Client: The target is a WYL domain-containing protein from Mycobacteriaceae.

Target sequence: MRSGPDTSLFDPDTADPSLPTATLLIDRSASWMFDYYPLRVLKEFPDGSCEASMTYASEQWMTRFVLGFGAAVRVLAPAGLAEQVRQSASAALAAYRVGIDSAGE

Starting minibinder: SNNLSKEQIELIDKLIEKIFKAAGIPPDKDPELFKYLKKQFEEDGLSALEMHKELLKRGYSKEKAKEIIRMYNRANQYFYAYFGAQ

Modelled complex:
Amino acid sequence: MRSGPDTSLFDPDTADPSLPTATLLIDRSASWMFDYYPLRVLKEFPDGSCEASMTYASEQWMTRFVLGFGAAVRVLAPAGLAEQVRQSASAALAAYRVGIDSAGE
Amino acid sequence: SNNLSKEQIELIDKLIEKIFKAAGIPPDKDPELFKYLKKQFEEDGLSALEMHKELLKRGYSKEKAKEIIRMYNRANQYFYAYFGAQ
Repeated sequence: MRSGPDTSLFDPDTADPSLPTATLLIDRSASWMFDYYPLRVLKEFPDGSCEASMTYASEQWMTRFVLGFGAAVRVLAPAGLAEQVRQSASAALAAYRVGIDSAGE
Repeated sequence: SNNLSKEQIELIDKLIEKIFKAAGIPPDKDPELFKYLKKQFEEDGLSALEMHKELLKRGYSKEKAKEIIRMYNRANQYFYAYFGAQ
């Protein structure tokens, strides 16, 4: 038995089954993510993109994580996480649009 | 400067020790890396690419840098799971 924290909770093969799993669509331009993050490939597509799963414990953490990749990563499931990511992206976009609206020539 | 409790800071120290152990780095042999990783936890750093560049600057090989980052990302998720749910 190991003492101290057990980070294997998030490894694809030993993850805690009580924790939620996100299904992500990952563009070819972000394939480097597999070198750093505990992603499990579910399906590969001919264009080099893939579907992958990732276990997470915090919707807030996962939202920040996904948003860091811009359009290269999209949440396919669960729907609640996808909606949280969409809302956060919309809020960020709205902040930039203030400048566009004021440029009415 | 951050709002972390003593228990949270102690967990961060233990997680960094686990990262060092997994990467084969005795904690007392690179105290500057220890401080860097602690700052990443305290500031909620998530950029693997920034960490990769920094580890290369510190003289780690590409493969060692990837191992450290893999362990950091797992440890960072554990910290948030432990802090918010446990």

All structures and changes in binding discussed here are computed, and none is confirmed by measurement.

The first candidate is K14E/R70K/R74I. Binder Lys14 rests on target Pro5, Arg70 hydrogen-bonds to target Asp35's backbone, and Arg74 forms a salt bridge with target Asp11. Are these mutations predicted to weaken the interaction?

Consultant: No, the modelled interaction tightens, and this becomes the working design. The binder shifts, and its Glu14 has no steady contact. Its Lys70 lies against target Tyr36 and Tyr37, and Ile74 against target Leu9, Phe10 and Pro38. Covering that nonpolar patch may outweigh the lost salt bridge, but no mutation can be credited separately.

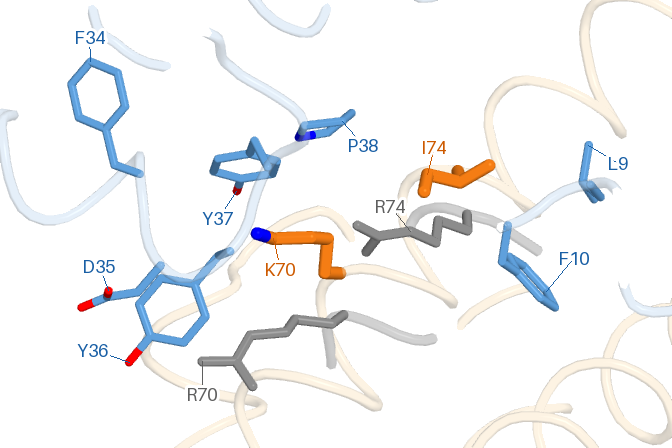
R74I and R70K near target Leu9, Phe10 and Phe34 through Pro38, with old side chains gray, new ones orange and target residues blue. Dashes in these pictures mark polar contacts in a single prediction; the text follows the consensus of the predictions, so the two can differ.

Client: Binder Ile69, in helix 4, touches target Tyr36. Is I69M favourable or unfavourable for predicted binding?

Consultant: Strongly unfavourable. Methionine still reaches that tyrosine, so the contacts explain little. Perhaps rigid, branched isoleucine fits the space better than a flexible chain.

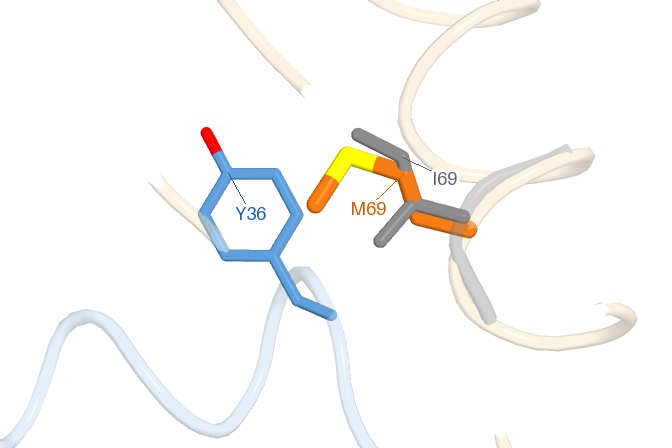
I69M beside target Tyr36.

Client: Binder His52, in helix 3, hydrogen-bonds to target Tyr36. Is H52E a predicted upgrade over the working design?

Consultant: No, it's a sideways move, and histidine stays. Glutamate keeps both the hydrogen bond and the packing, suggesting that either polar side chain can partner the tyrosine.

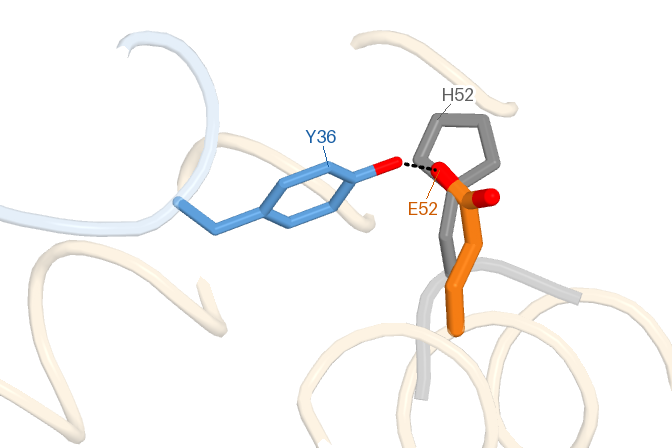
H52E beside target Tyr36.

Client: Binder Leu49 lies against target Trp32 and Tyr36. How should L49A rank against the working design?

Consultant: Below it in predicted binding. Alanine makes no lasting target contact, probably because a methyl group is too short to cover those aromatic rings.

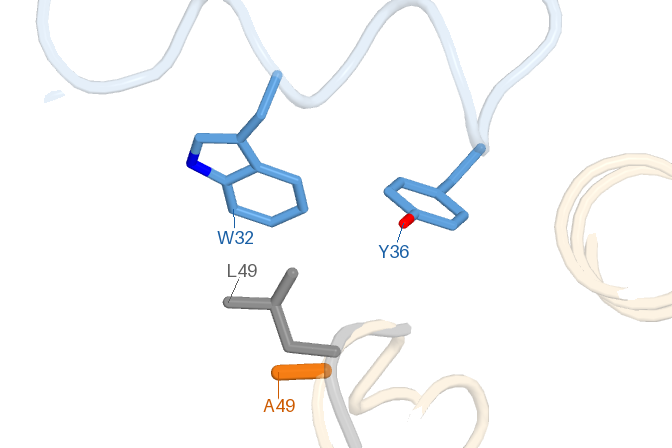
L49A with target Trp32 and Tyr36.

Client: Next is D44G/A48P/M71I. Binder Asp44, in a loop, pairs with target Arg64, Ala48 sits on target Tyr36 and Tyr37, and Met71 meets target Phe10. Should we expect this candidate to bind worse than the working design?

Consultant: Yes, it is predicted to bind worse. Binder Gly44 gives up the salt bridge, Pro48 adds contact with target Trp32, and Ile71 only grazes target Phe10. Losing either the charge pair or the nonpolar packing could be responsible.

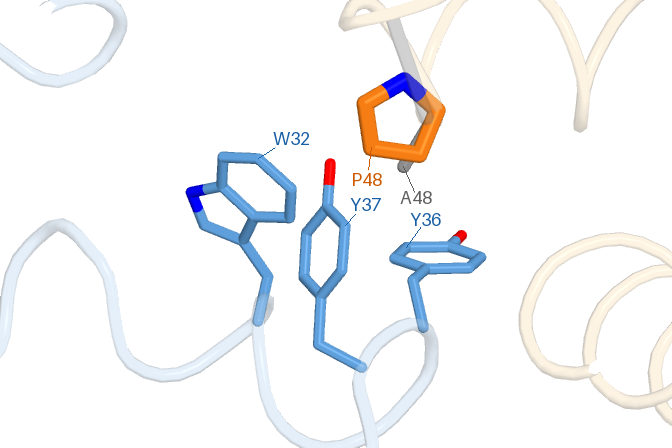
A48P with target Trp32, Tyr36 and Tyr37.

Client: In helix 4, binder Met71 touches target Phe10, Asn73 hydrogen-bonds to target Tyr36's backbone, and Tyr80 leans on target Trp61. Does M71I/N73R/Y80L weaken the modelled interaction?

Consultant: Yes, it does, and the binder shifts. Its Ile71 leaves target Phe10, while Leu80 stays on target Trp61. Its Arg73 stretches across target Tyr37, Pro38, Met54 and Trp61 but lacks the backbone bond. The wider reach apparently fails to compensate, though the blame cannot be divided.

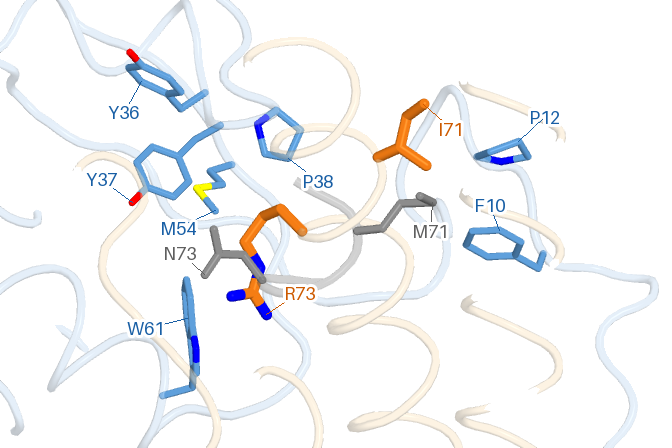
N73R and M71I near target Phe10, Pro12, Tyr36, Tyr37, Pro38, Met54 and Trp61.

Client: Binder Ala48, in helix 3, nestles against target Tyr36 and Tyr37. Would you call A48R favourable or unfavourable?

Consultant: Unfavourable, by prediction. Arginine touches target Trp32 and Tyr36 but misses Tyr37. Binder Leu46 also loses its backbone hydrogen bond to target Tyr37, and binder Leu49 comes off target Trp32. The long side chain seems to crowd its neighbours.

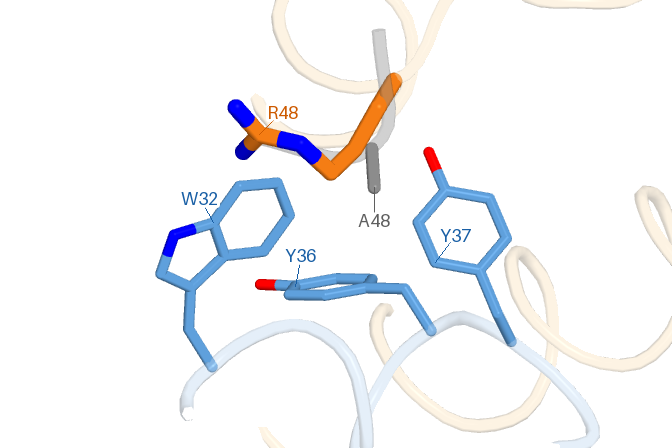
A48R with target Trp32, Tyr36 and Tyr37.

Client: Binder Ala85, in the C-terminal tail, has no stable target contact. Is A85L an upgrade?

Consultant: Yes, a predicted upgrade, and it joins the working design. Leucine merely brushes target Ser58. Elsewhere, binder Lys70 gains a hydrogen bond to target Phe34's backbone, and helix 1 trades contacts around target Pro5 and Asp6. The benefit may be indirect, as the leucine's own contact hardly explains it.

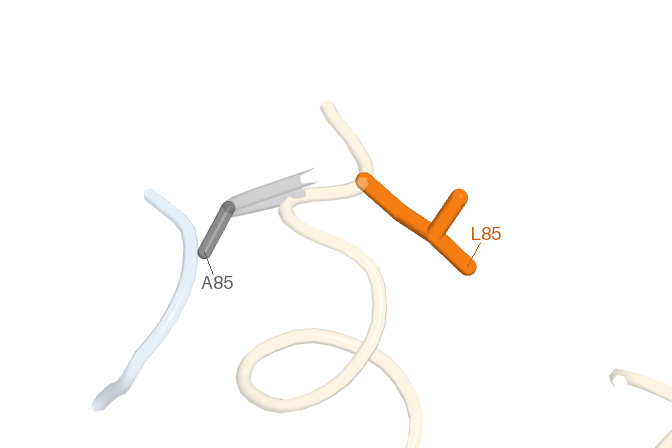
A85L, with the old binder laid onto the new pose and no target residue close enough to draw.

Client: Binder Ala22, in helix 1, touches target Phe10. Where should A22R rank in predicted binding?

Consultant: Above the working design, so it is carried forward. Arginine keeps that contact, hydrogen-bonds to target Thr7's backbone and forms a salt bridge with target Asp11. It likely suits this loop because its nonpolar stem can lie on the ring while its charged tip reaches the acid.

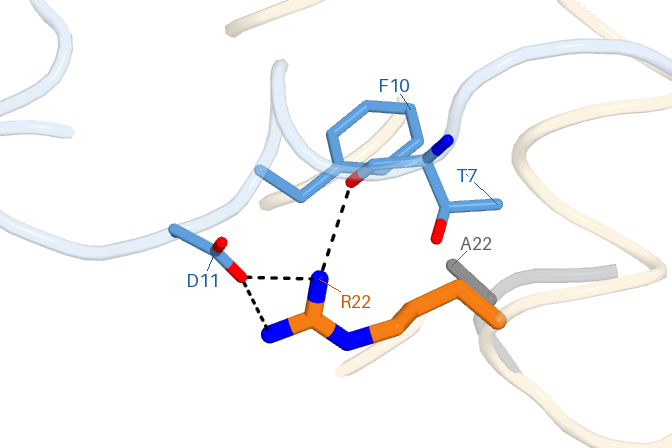
A22R with target Thr7, Phe10 and Asp11.

Client: Binder Tyr80 rests against target Ser58 and Trp61. Is Y80F expected to bind worse than the working design?

Consultant: Yes, far worse in the predictions. Phenylalanine keeps the tryptophan contact but loses the serine. Only a hydroxyl is removed, so that group may help seat the ring against a partly polar surface, although the contacts hardly account for so large a drop.

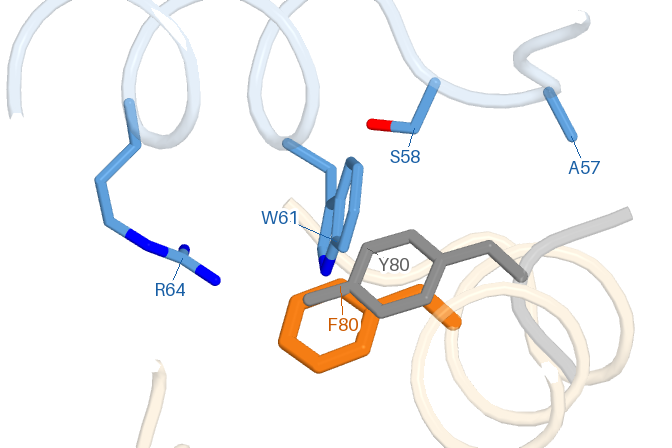
Y80F with target Ala57, Ser58, Trp61 and Arg64.

Client: Binder Asn76, in helix 4, only skims target Trp61. Does N76E weaken the interaction?

Consultant: Yes, the computed interaction weakens, even though glutamate lies against the tryptophan and hydrogen-bonds to it. One possibility is that stripping water from the charged group costs more than the bond returns.

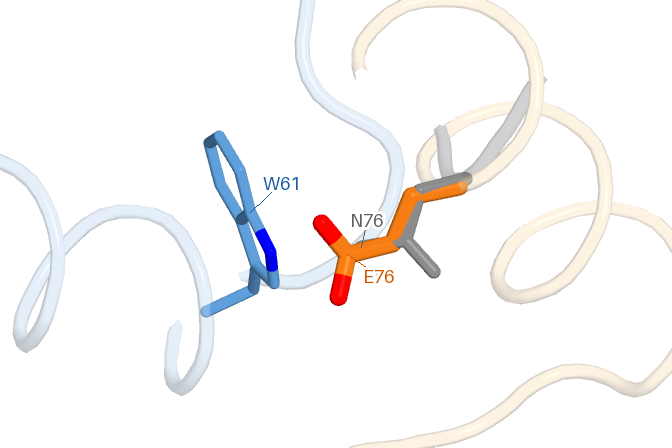
N76E beside target Trp61.

Client: Binder Asn73 hydrogen-bonds to target Tyr36's backbone and touches target Tyr37. Is N73S favourable or unfavourable?

Consultant: The prediction is strongly unfavourable. Serine keeps the Tyr37 contact but loses the bond, and binder Tyr80 and Gln86 both let go of target Ser58. The earlier arginine also lacked that bond, so asparagine's amide seems to have just the reach required.

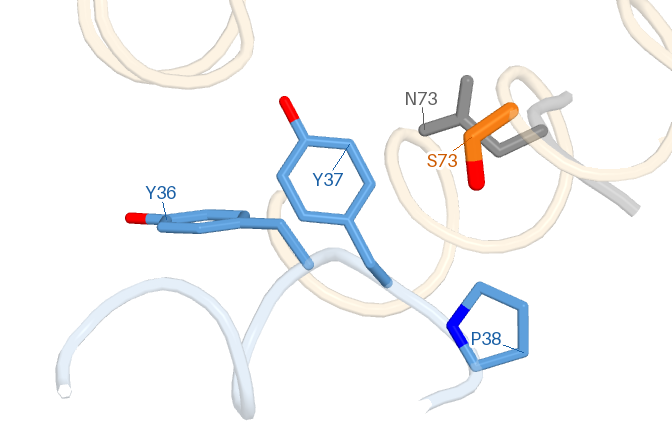
N73S with target Tyr36, Tyr37 and Pro38.

Client: Binder Met71 lies on target Phe10. Is M71N a predicted upgrade?

Consultant: No, it's a large downgrade. Asparagine still touches the ring, but a short, polar amide is probably a poor substitute for methionine's long, nonpolar chain. Binder Ala81 also loses touch with target Leu19.

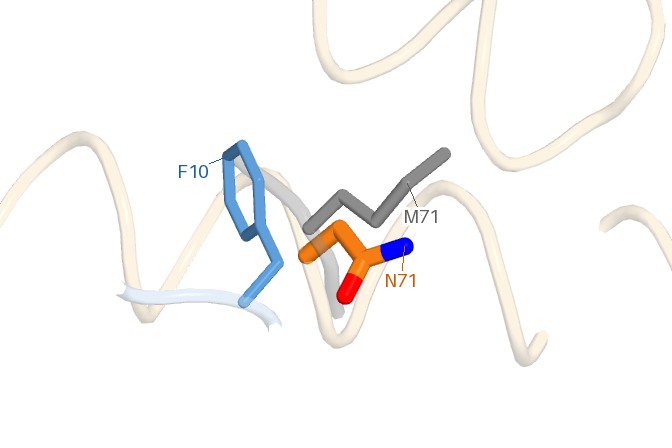
M71N beside target Phe10.

Client: Binder Lys70 hydrogen-bonds to target Phe34's backbone and runs along target Asp35, Tyr36 and Tyr37. How should K70F rank?

Consultant: Far below the working design in predicted binding. Phenylalanine meets target Tyr36, Tyr37 and Pro38, but cannot donate the hydrogen bond and leaves Asp35. This spot appears to prefer a positively charged donor, as both lysine and the original arginine are.

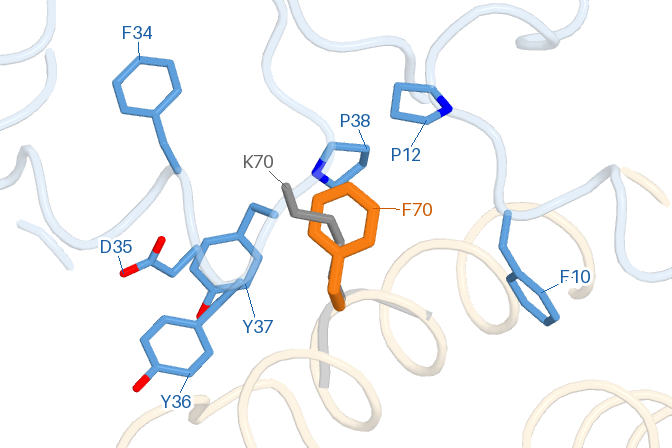
K70F with target Phe10, Pro12 and Phe34 through Pro38.

Client: Now E17P/D44E/L46N. Binder Glu17 has no steady contact, and Asp44 pairs with target Arg64. Binder Leu46 touches target Trp61 and Arg64, with its backbone bonded to target Tyr37. Should this candidate bind worse than the working design?

Consultant: Yes, weaker binding is predicted. None of the new residues holds a target contact, and binder Lys18 and Ile19 come off target Phe10. The loop's lost grip could be the cause, as could proline disturbing helix 1.

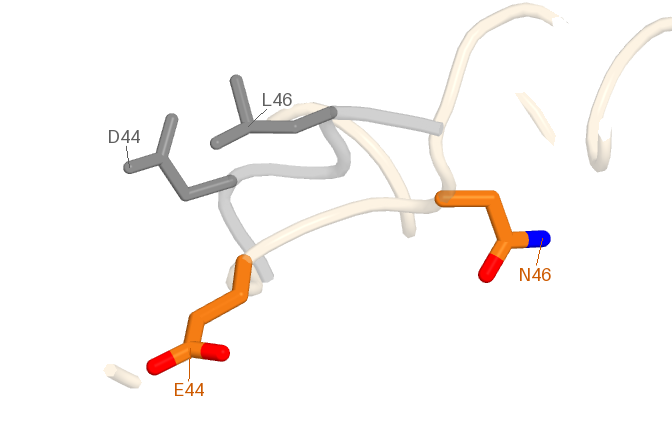
L46N and D44E, with the old binder laid onto the new pose and no target residue close enough to draw.

Client: Back at binder Ala48, against target Tyr36 and Tyr37, does A48F weaken the interaction?

Consultant: Yes, the modelled interaction weakens sharply. Like arginine, phenylalanine reaches target Trp32 and Tyr36, while binder Leu46 loses its bond to target Tyr37 and binder Leu49 leaves target Trp32. Such similar losses from charged and aromatic side chains point to size as the problem.

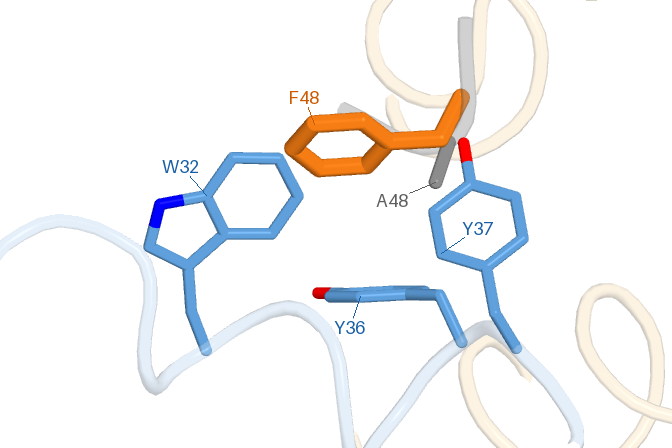
A48F with target Trp32, Tyr36 and Tyr37.

Client: With binder Met71 resting on target Phe10, is M71I alone favourable or unfavourable?

Consultant: Strongly unfavourable for predicted binding. Isoleucine has no steady target contact, and binder Lys18 and Ile19 lose the phenylalanine too. Together with the asparagine result, this suggests the position needs length as well as nonpolar character. It may also have hurt the earlier combinations containing it.

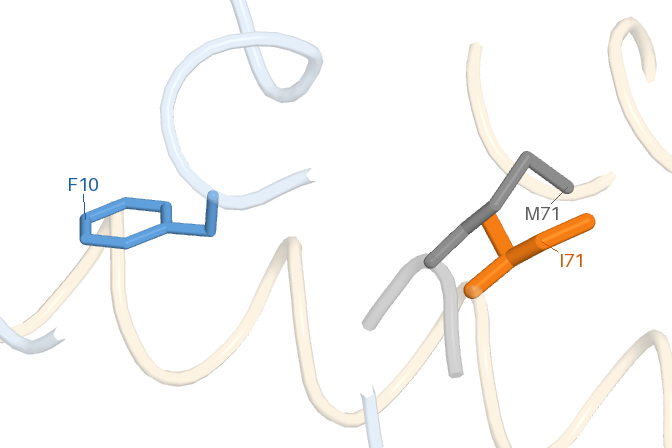
M71I near target Phe10.

Client: Which design comes out best overall?

Consultant: The one carrying K14E/A22R/R70K/R74I/A85L. It is predicted to bind far better than the start, with a confidently modelled interface.

Final sequence: SNNLSKEQIELIDELIEKIFKRAGIPPDKDPELFKYLKKQFEEDGLSALEMHKELLKRGYSKEKAKEIIKMYNIANQYFYAYFGLQ

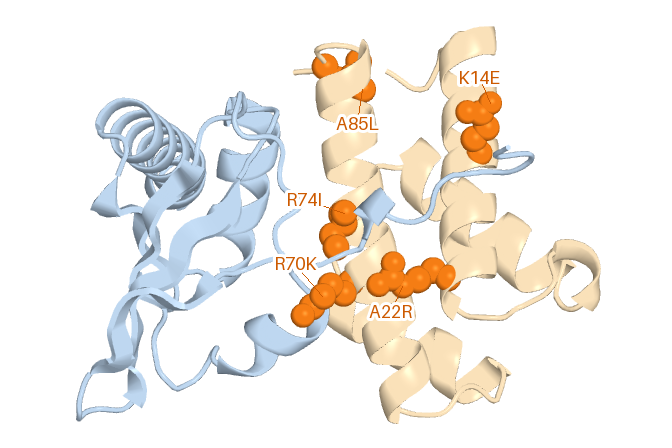
The final complex, with the target pale blue, the binder pale orange and side chains that differ from the start as orange spheres.

Client: What does this target want from a binder?

Consultant: Around target Phe10, the predictions favor long, nonpolar Met71 on the binder, alongside Arg22, which also pairs with target Asp11. Binder Ile74 covers the same patch, though it arrives with other mutations.

Around target Trp32 through Tyr37, they favor small Ala48, nonpolar Leu49 and branched Ile69 on the binder, with Lys70 and Asn73 bonding to the target's backbone. Binder position 52 accepts histidine or glutamate.

Near target Trp61 and Arg64, they favor binder Tyr80 with its hydroxyl and, less certainly, the Asp44 and Leu46 loop. Binder Leu85 helps for unclear reasons.

They argue against bulk at binder position 48, shortening 49 or 71, methionine at 69, glutamate at 76, and giving up the backbone hydrogen bonds from 70 and 73, even for additional packing.